Designing an antibody Fv against ribosomal protein uS11

The target is small ribosomal subunit protein uS11: MGKSKLAEQSVENITEPSEAPVSVPVKKSSAKKQVINGVATVNVSYNNTLISIGDSKGEVIAWSSAGLLGFKGSKKSTPYAANMVARDCFEKTKKYNLANIKIVIKGVGPGRESAIRGLAGTGLNILSIMDKTPIAHNGCRRPKPRRV

The starting Fv, numbered sequentially along each chain, is: VH: EVQLVESGGGLVQPGGSLRLSCAASGFTFSDGWMNWVRQAPGKGLEWVGEIKPKAAGGTTHYAESVKGRFTISRDDSKNSLYLQMNSLKTEDTAVYYCARPIVEISPSSGVIHLRFPWGQGTTVTVSS VL: DIVMTQTPLSLSVTPGQPASISCKSSQSVEDDNGFIFLNWVLQKPGQSPQRLIYEASNRDSGVPDRFSGSGSGTDFTLKISRVEAEDVGVYYCMQTLNGMTFGQGTKLEIK

Structure prediction before any mutation:
């Protein structure tokens, strides 16, 4: 039974007001800001791939998702969509002269590998890759019927 | 099976020229920063230079000891990195290695690894 | 122009005992964002170099957990908790902030 499965909280919400577009305070006179080293956060779920790149202070300088790129339904979770999300996110970083990244991966899903390979294919220098996928050990408190 | 194989080394007189190659296989060549590193006999490692992938501008950067004499290039269609060495000096005598970072994903576990393979090296001897 | 200085240059260790190698850079190899451009490389006798540690403290794939790296800014340390015979070779620290420069190397031998 799938009680150990991680919660899927992704729905199509690329226009979610909380994280997009780029923060207003960061956007003023944006042409002069440089972000040579960034943190790429790759959020993967069964239904979607979302990539954001921020500076060391957590300010987002670029983001993209499968829905933002026009993928619909089950196509949002494909490896092809994930690769395109990575490349689109990279294109948005060019004005900041981004050169090096650390990658933080969260979640499991079909686009996991392709998102990482898409970021590698951009020519950015990848310094580290960390998996911070949540483990939902407290999400199921089943009666103890000698399971497990 | 990630491989980097250097070739083109040999004996050359001071003032001469030589072209080294680094052939890559087992990974996507076009997305990587590539490096040349050398090691003189009995000495430590010395960086020679780098070339960025075309996606990152394809630019080069060199150690001062070789700037103006050595040229790094790449041919992504042949998965090859090159080092053109001109005006060679006896101090350029060394084993020359190529090296680069790669992202590898284990097919059995899905674990993502960051590796940095080195080739086996090719020997350049500059003497009269 | 970043100079990397290792100490000691030679180290003789009884098997099973710990070893420690220091690396100091002439300027910080940690940027304003906390990215650390310091690596450790091992060259075993007769072999090509191989990376052991990246970003000061992360072990490369296949590197035993008896190897650990630490440090920040200009001061870095590689530790081997229990030296084994196969650990013999020359250890280099290497910066990648501006180009790539190596320390002089530390030769590790077994007593």
């Amino acid at each position: 039974m799938g009680k150990s499965k991680l919660a899927e909280q992704s729905v199509e919400n690329i226009t979610e007001p909380s994280e997009a577009p780029v923060s207003v305070p960061v956007k003023k006179s944006s042409a002069k800001k440089q972000v040579i080293n960034g943190v790429a956060t790759v959020n993967v779920s069964y239904n979607n791939t979302l990539i954001s790149i921020g500076d060391s202070k957590g300010e987002v300088i670029a983001w993209s998702s499968a829905g933002l790129l026009g993928f619909k339904g089950s196509k949002k979770s494909t490896p092809y969509a994930a690769n395109m999300v990575a490349r689109d996110c990279f294109e948005k970083t060019k004005k900041y002269n981004l050169a090096n990244i650390k990658i933080v991966i969260k979640g499991v899903g079909p686009g996991r590998e392709s998102a990482i390979r898409g970021l590698a294919g951009t020519g950015l220098n990848i310094l580290s890759i960390m998996d911070k996928t949540p483990i939902a050990h407290n999400g199921c408190r089943r009666p103890k019927p000698r399971r497990v | 099976e990630v491989q980097l194989v250097e070739s083109g080394g040999g004996l050359v007189q001071p003032g001469g020229s030589l072209r080294l190659s680094c052939a890559a296989s087992g990974f996507t060549f076009s997305d990587g920063w590539m490096n040349w590193v050398r090691q003189a006999p009995g000495k430590g490692l010395e960086w020679v230079g780098e070339i960025k992938p075309k996606a990152a501008g394809g630019t080069t950067h060199y150690a001062e000891s070789v700037k103006g004499r050595f040229t790094i290039s790449r041919d992504d269609s042949k998965n090859s990195l090159y080092l053109q060495m001109n005006s060679l000096k006896t101090e350029d005598t060394a084993v020359y290695y190529c090296a680069r970072p790669i992202v590898e994903i284990s097919p059995s576990s899905g674990v993502i690894h960051l590796r940095f393979p080195w080739g086996q090296g090719t020997t350049v001897t500059v003497s009269s | 122009d970043i100079v990397m200085t290792q100490t000691p240059l030679s180290l003789s260790v009884t098997p099973g005992q710990p070893a420690s190698i220091s690396c100091k850079s002439s300027q910080s190899v940690e940027d304003d964002n906390g990215f650390i451009f310091l690596n450790w490389v091992l060259q075993k006798p007769g072999q090509s170099p191989q990376r052991l540690i990246y970003e000061a403290s992360n072990r490369d794939s296949g590197v035993p957990d008896r190897f650990s790296g630490s440090g920040s800014g200009t001061d870095f340390t590689l530790k081997i908790s229990r030296v084994e015979a196969e650990d013999v070779g020359v250890y280099y620290c290497m910066q990648t902030l501006n180009g790539m420069t190596f320390g002089q190397g530390t030769k590790l031998e077994i007593k």

All structures and effects described here come from computation, and none has been measured by experiment.

1. The first candidate is H:V103I (H: and L: mark the binder's heavy and light chains, and target residues have no prefix). The valine sits in CDR-H3 and rests against I129. With H:V103I in place, predicted binding is stronger than for the starting design, and this candidate becomes the incumbent. The isoleucine keeps I129, reaches I116 on the target's helix and makes a backbone hydrogen bond to R117, while L:E55 gains packing against K102. The extra carbon probably fills hydrophobic space between helix and strand without giving up valine's branched shape.

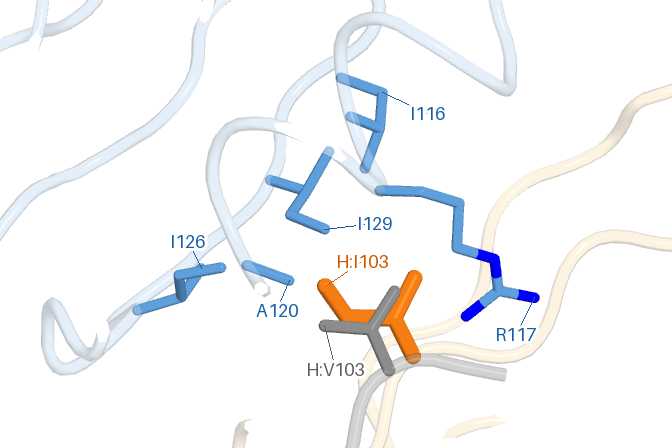
H:V103I among target I116, R117, A120, I126 and I129, with the old side chain gray, the new one orange and the target's residues blue. Dashes in these pictures mark polar contacts in a single prediction; the description keeps to bonds found in a majority of the models.

2. Next comes H:W33Y + H:F116H + L:N98K. The CDR-H1 tryptophan lies against N125 and hydrogen bonds to the backbone of G123; the other two residues, in CDR-H3 and CDR-L3, have no lasting contact with the target. Following these changes, the target is expected to be bound better than by the incumbent, so all three are carried forward. The tyrosine keeps N125 but loses the hydrogen bond. H:I103 trades its backbone bond to R117 for packing, H:L114 gains packing at I126 and I129, and L:N33 loses contacts with S56. Better seating of CDR-H3 may explain the gain, though no single change can be credited.

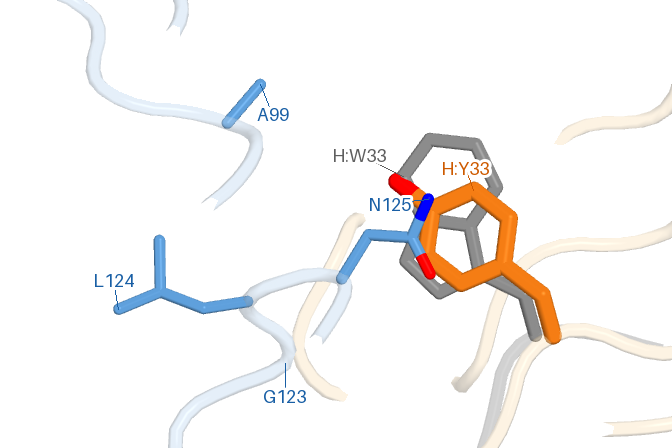
H:W33Y beside target G123, L124 and N125.

3. H:A56V + H:L114I + L:F35L alters three hydrophobic contacts. The CDR-H2 alanine touches G123, the CDR-H3 leucine covers I126, L127 and I129, and the CDR-L1 phenylalanine spreads across N37, G38, S56, K102 and L127. Per the model, the combination probably impairs recognition severely, and the incumbent stays. The Fv can no longer be placed reliably on the target, so there are no new contacts to read. All three replacements are still hydrophobic, which suggests that shape matters at one or more of these sites.

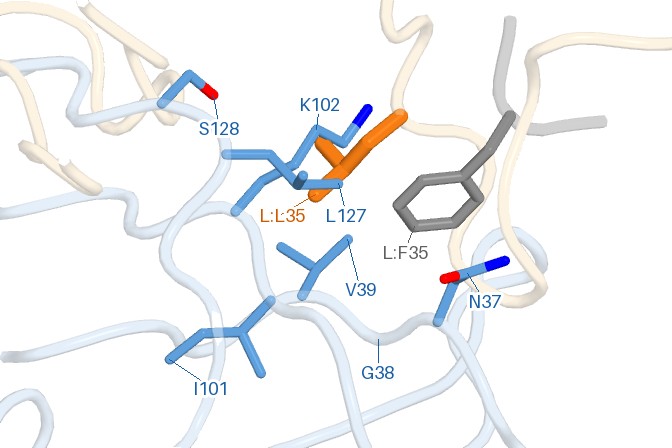
L:F35L laid onto the incumbent's pose, near target N37, G38, V39, K102 and L127.

4. H:A56V now appears alone, replacing the alanine that meets G123. The change greatly decreases predicted affinity and is dropped. The valine still touches G123, and L:N33 regains its contacts with S56, but packing is lost between H:I103 and R117, L:Y54 and S128, and L:E55 and K102. Glycine offers only backbone to lean on, so a branched side chain here may prop the Fv away and loosen distant contacts. This change could account for much of the loss in candidate 3, though that does not clear the other two.

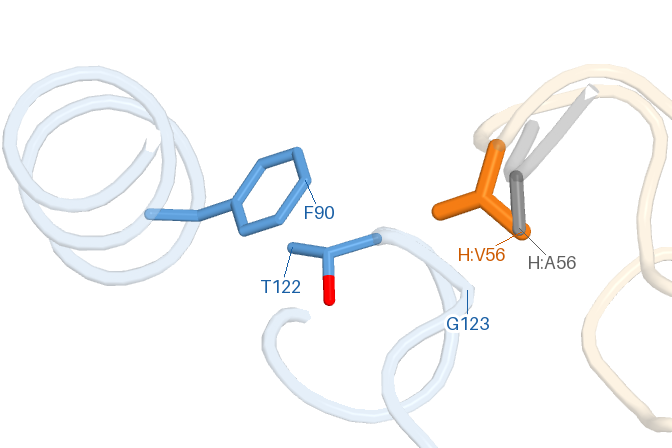
H:A56V with target F90, T122 and G123.

5. H:A56G + H:L114V + L:F35V shrinks the alanine on G123, the leucine on I126, L127 and I129, and the phenylalanine on the patch around N37, K102 and L127. Following these changes, the Fv is predicted to bind far less tightly, and the incumbent stands. No dependable bound arrangement emerges. Trimming all three side chains plausibly removes too much buried surface, but their separate costs are unknown.

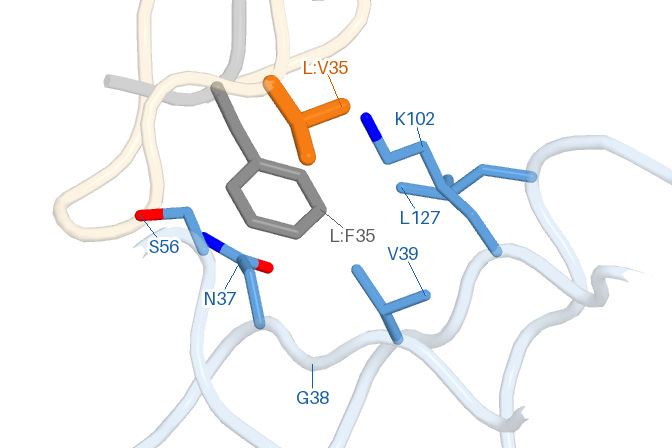
L:F35V superposed on the incumbent's pose, with target N37, G38, S56, K102 and L127.

6. L:D31A + L:N33E + L:G99L is confined to the light chain. In CDR-L1, the aspartate hydrogen bonds to N37 and the asparagine makes a backbone hydrogen bond to S56; the CDR-L3 glycine has no regular partner on the target. With these changes in place, modelled binding is stronger than for the incumbent, and the candidate takes over. L:A31 only grazes N37, L:E33 only grazes S56, and L:L99 makes no persistent contact. Their neighbors do more: L:D32 now hydrogen bonds to N37 and L:G34 forms a backbone bond to K102, although H:I112 loses R112. The benefit may come from CDR-L1 settling differently, since the new side chains themselves touch so little.

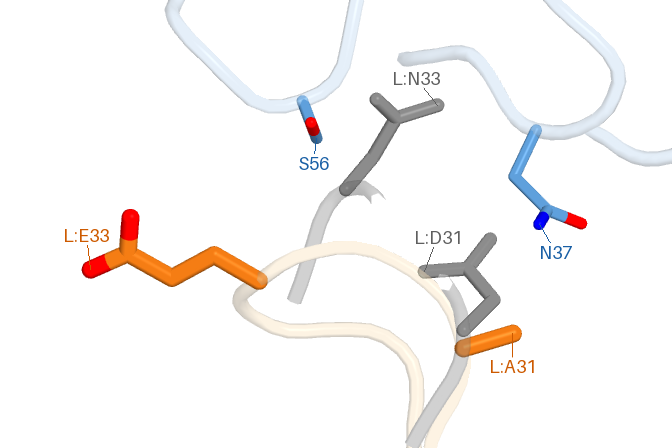
L:N33E and L:D31A beside target N37 and S56.

7. The next candidate is H:A55L + H:G110Q + H:I112F. The CDR-H2 alanine sits against T122, while in CDR-H3 the glycine skims R112 and the isoleucine contacts target I105 and I129. Following these changes, the target is predicted to be bound much worse than by the incumbent, so none is kept. The phenylalanine adds R112, E113 and I116 to the old contacts, and H:Q110 makes a backbone bond to R112, but the leucine only brushes R87 and G121. The Fv shifts, parting H:A56 from G123, H:L114 from L127 and L:Y54 from S128. The added bulk seems to buy local contacts at the expense of the overall fit.

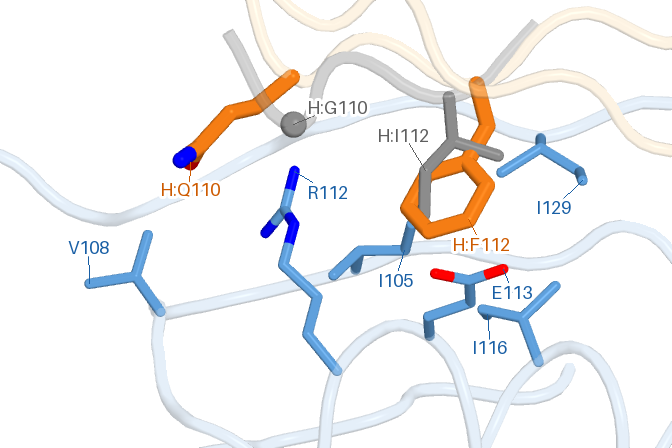
H:I112F and H:G110Q among target I105, R112, E113, I116 and I129.

8. H:D31L replaces the CDR-H1 aspartate that lies against A120, near the end of the target helix. Per the model, this probably does serious harm to recognition, and the aspartate stays. The variant has no convincing docked position, so contacts cannot explain the result. Leucine might look a natural partner for alanine, but the aspartate's charge or polarity may matter in ways its one visible partner does not reveal.

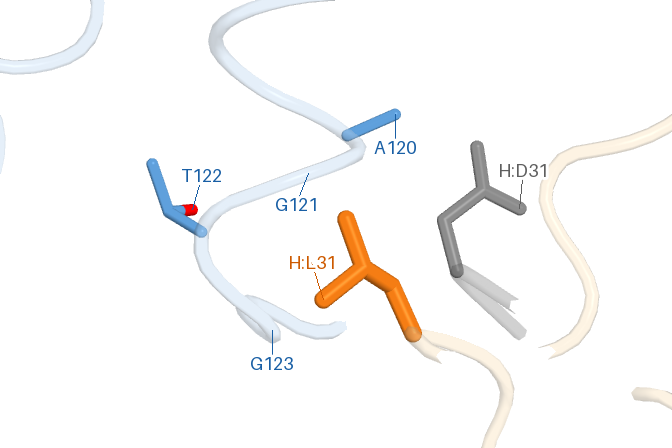
H:D31L placed on the incumbent's pose, beside target A120, G121, T122 and G123.

9. H:I103M changes the isoleucine that bridges I116, R117 and I129. Computed affinity falls sharply, and the incumbent is retained. The methionine holds on to I129 alone, losing both helix contacts. It is longer and still hydrophobic, but its flexible, unbranched chain apparently fills this space less well than compact isoleucine does.

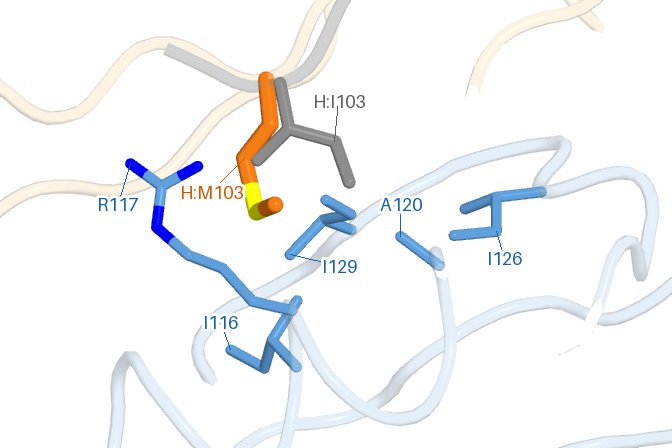
H:I103M with target I116, R117, A120, I126 and I129.

10. L:G34Q adds a side chain to the CDR-L1 glycine whose backbone bonds to K102. Following this change, the Fv is expected to bind about as tightly as the incumbent, which keeps its place. The glutamine preserves the K102 bond, leans on S56 and hydrogen bonds to that residue's backbone. The cost of ordering and desolvating a flexible polar side chain may cancel what those contacts offer.

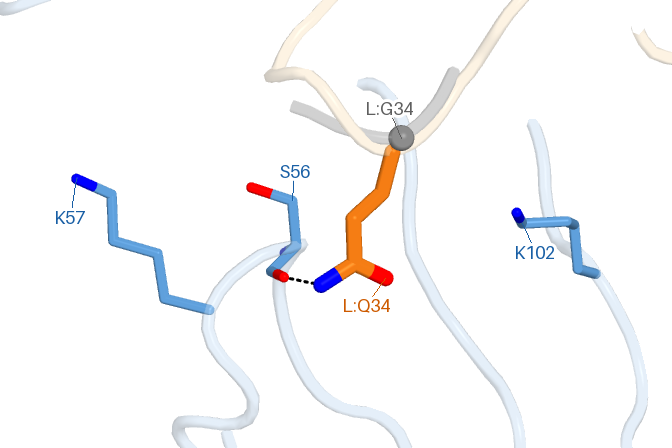
L:G34Q near target S56, K57 and K102.

11. H:I103V + H:I105T + L:E33N restores two starting residues and puts a hydroxyl into CDR-H3. In the incumbent, H:I103 contacts I116, R117 and I129, H:I105 lies against E113, and L:E33 just reaches S56. With these changes in place, predicted binding is far weaker than for the incumbent, and they are discarded. The model finds no trustworthy pose. Returning to valine probably gives back the gain of candidate 1, and threonine may cover E113 less well, but the effects cannot be separated.

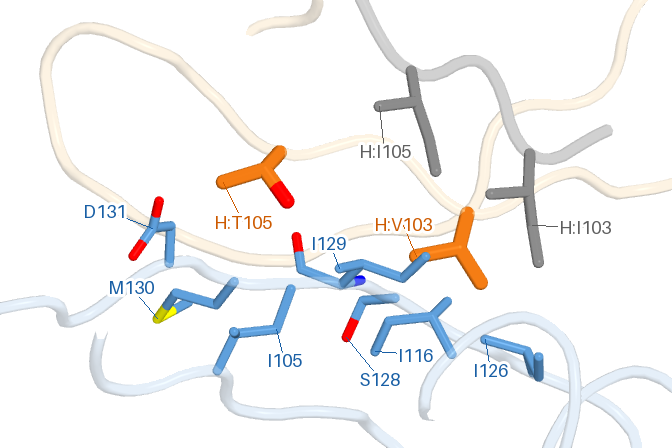
H:I103V and H:I105T overlaid on the incumbent's pose, with target I105, I116, I126 and I129.

12. H:I103V + L:V29L + L:L97K shortens the same isoleucine on I116, R117 and I129, and alters CDR-L1 and CDR-L3 residues that do not consistently touch the target. Following these changes, the target is predicted to be bound worse than by the incumbent, which remains. The Fv moves, and the valine contacts only I116. L:F37 picks up N100, but H:D31 leaves A120 and H:L114 leaves L127. This fits valine being too short to span helix and strand, though the light-chain changes could also act through loop shape.

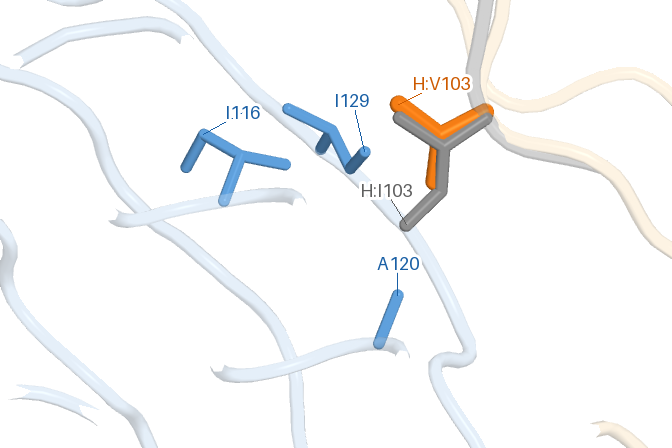
H:I103V with target I116, A120 and I129, the incumbent laid onto the candidate's pose.

13. H:I105A + H:L114I + L:D32F involves both chains. The isoleucine touches E113, the leucine runs along I126 through I129, and the aspartate hydrogen bonds to N37. Together the changes greatly decrease predicted affinity and are not adopted. The bound geometry is too uncertain to inspect. Alanine offers less surface, isoleucine moves the branch toward the backbone, and phenylalanine cannot make the aspartate's hydrogen bond, so any of them could contribute.

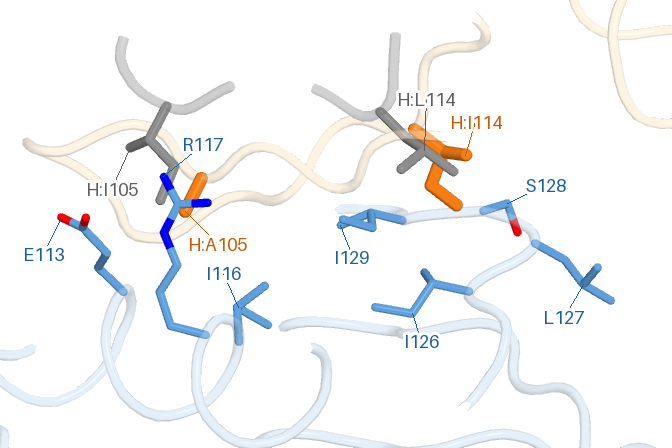
H:L114I and H:I105A set on the incumbent's pose, near target E113, R117, I126, L127 and I129.

14. In H:I103E + L:F35L + L:F37D, the first change replaces the isoleucine on I116, R117 and I129. The others replace two CDR-L1 rings that share L127, with L:F35 also covering N37, G38, V39, S56 and K102. Per the model, recognition is probably badly impaired, and the incumbent holds. No well-defined complex is obtained. Although R117 and K102 are basic, the new carboxylates would face I116, I129 and L127, where burying charge is likely to be costly. Losing both rings may add to the penalty.

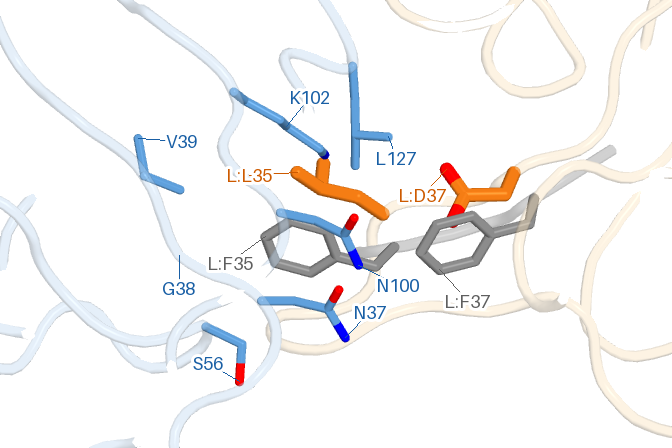
L:F35L and L:F37D mapped onto the incumbent's pose, with target N37, V39, N100, K102 and L127.

15. H:Y33W + H:I103V + L:E33N returns three positions to their starting residues. The tyrosine rests on N125, the isoleucine on I116, R117 and I129, and the glutamate lightly on S56. Following these changes, the Fv is predicted to bind much less tightly, so the incumbent is unchanged. Tryptophan keeps N125 and recovers its bond to the G123 backbone, but valine touches only I129 and asparagine hardly meets S56. The pose slips, and L:E55 loses its packing on K102 and its hydrogen bond to S128. The restored bond apparently cannot offset these losses.

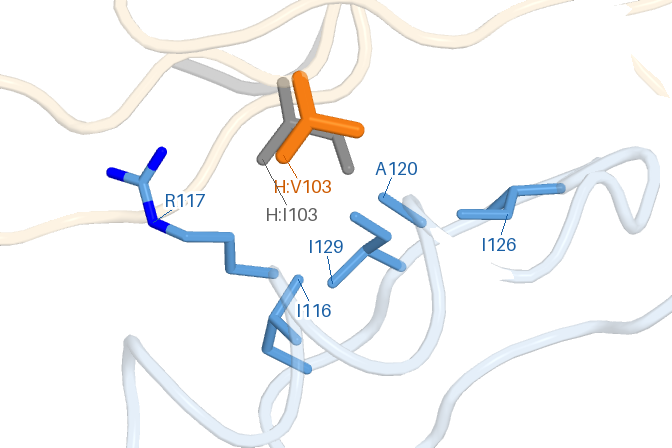
H:I103V among target I116, R117, A120, I126 and I129.

The best design overall is candidate 6: VH: EVQLVESGGGLVQPGGSLRLSCAASGFTFSDGYMNWVRQAPGKGLEWVGEIKPKAAGGTTHYAESVKGRFTISRDDSKNSLYLQMNSLKTEDTAVYYCARPIIEISPSSGVIHLRHPWGQGTTVTVSS VL: DIVMTQTPLSLSVTPGQPASISCKSSQSVEADEGFIFLNWVLQKPGQSPQRLIYEASNRDSGVPDRFSGSGSGTDFTLKISRVEAEDVGVYYCMQTLKLMTFGQGTKLEIK

It carries H:W33Y + H:V103I + H:F116H + L:D31A + L:N33E + L:N98K + L:G99L. It is predicted to bind far better than the starting Fv, and its interface is modelled with confidence.

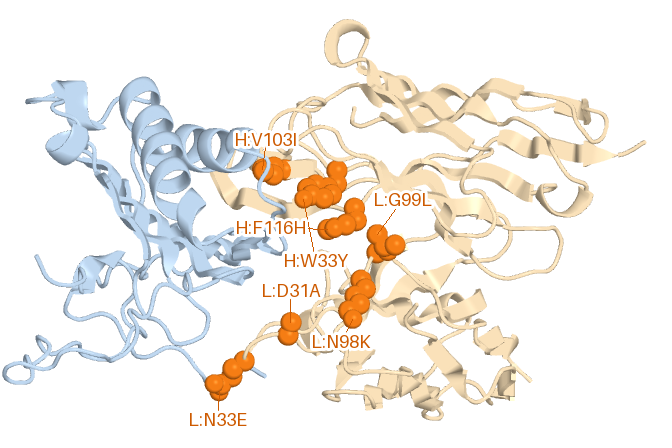
The whole final complex, with the target pale blue, the binder pale orange and side chains that differ from the start as orange spheres.

The predictions favor a closely fitted hydrophobic CDR-H3 between the target helix bearing I116 and R117 and the stretch from I126 to I129. The clearest preference is for H:I103, which does better than either valine or methionine. H:L114, H:I112 and H:I105 extend that surface, and the aromatic L:F35 and L:F37 meet at L127, although these five were changed only in combinations.

Around this core, the models favor small H:A56 against G123 and polar H:D31 beside A120, with H:A55 on T122 and H:Y33 on N125. The light chain supplies polar anchors: L:D32 to N37, the L:G34 backbone to K102, and the framework residue L:E55, which forms a salt bridge with K102 and a hydrogen bond to S128. Glutamine is tolerated in place of L:G34, without a predicted gain. The predictions argue against added bulk in CDR-H2, charge on the hydrophobic patch, and trimming several core side chains at once. Extra local contacts appear to be worth little if they unseat the rest of the Fv.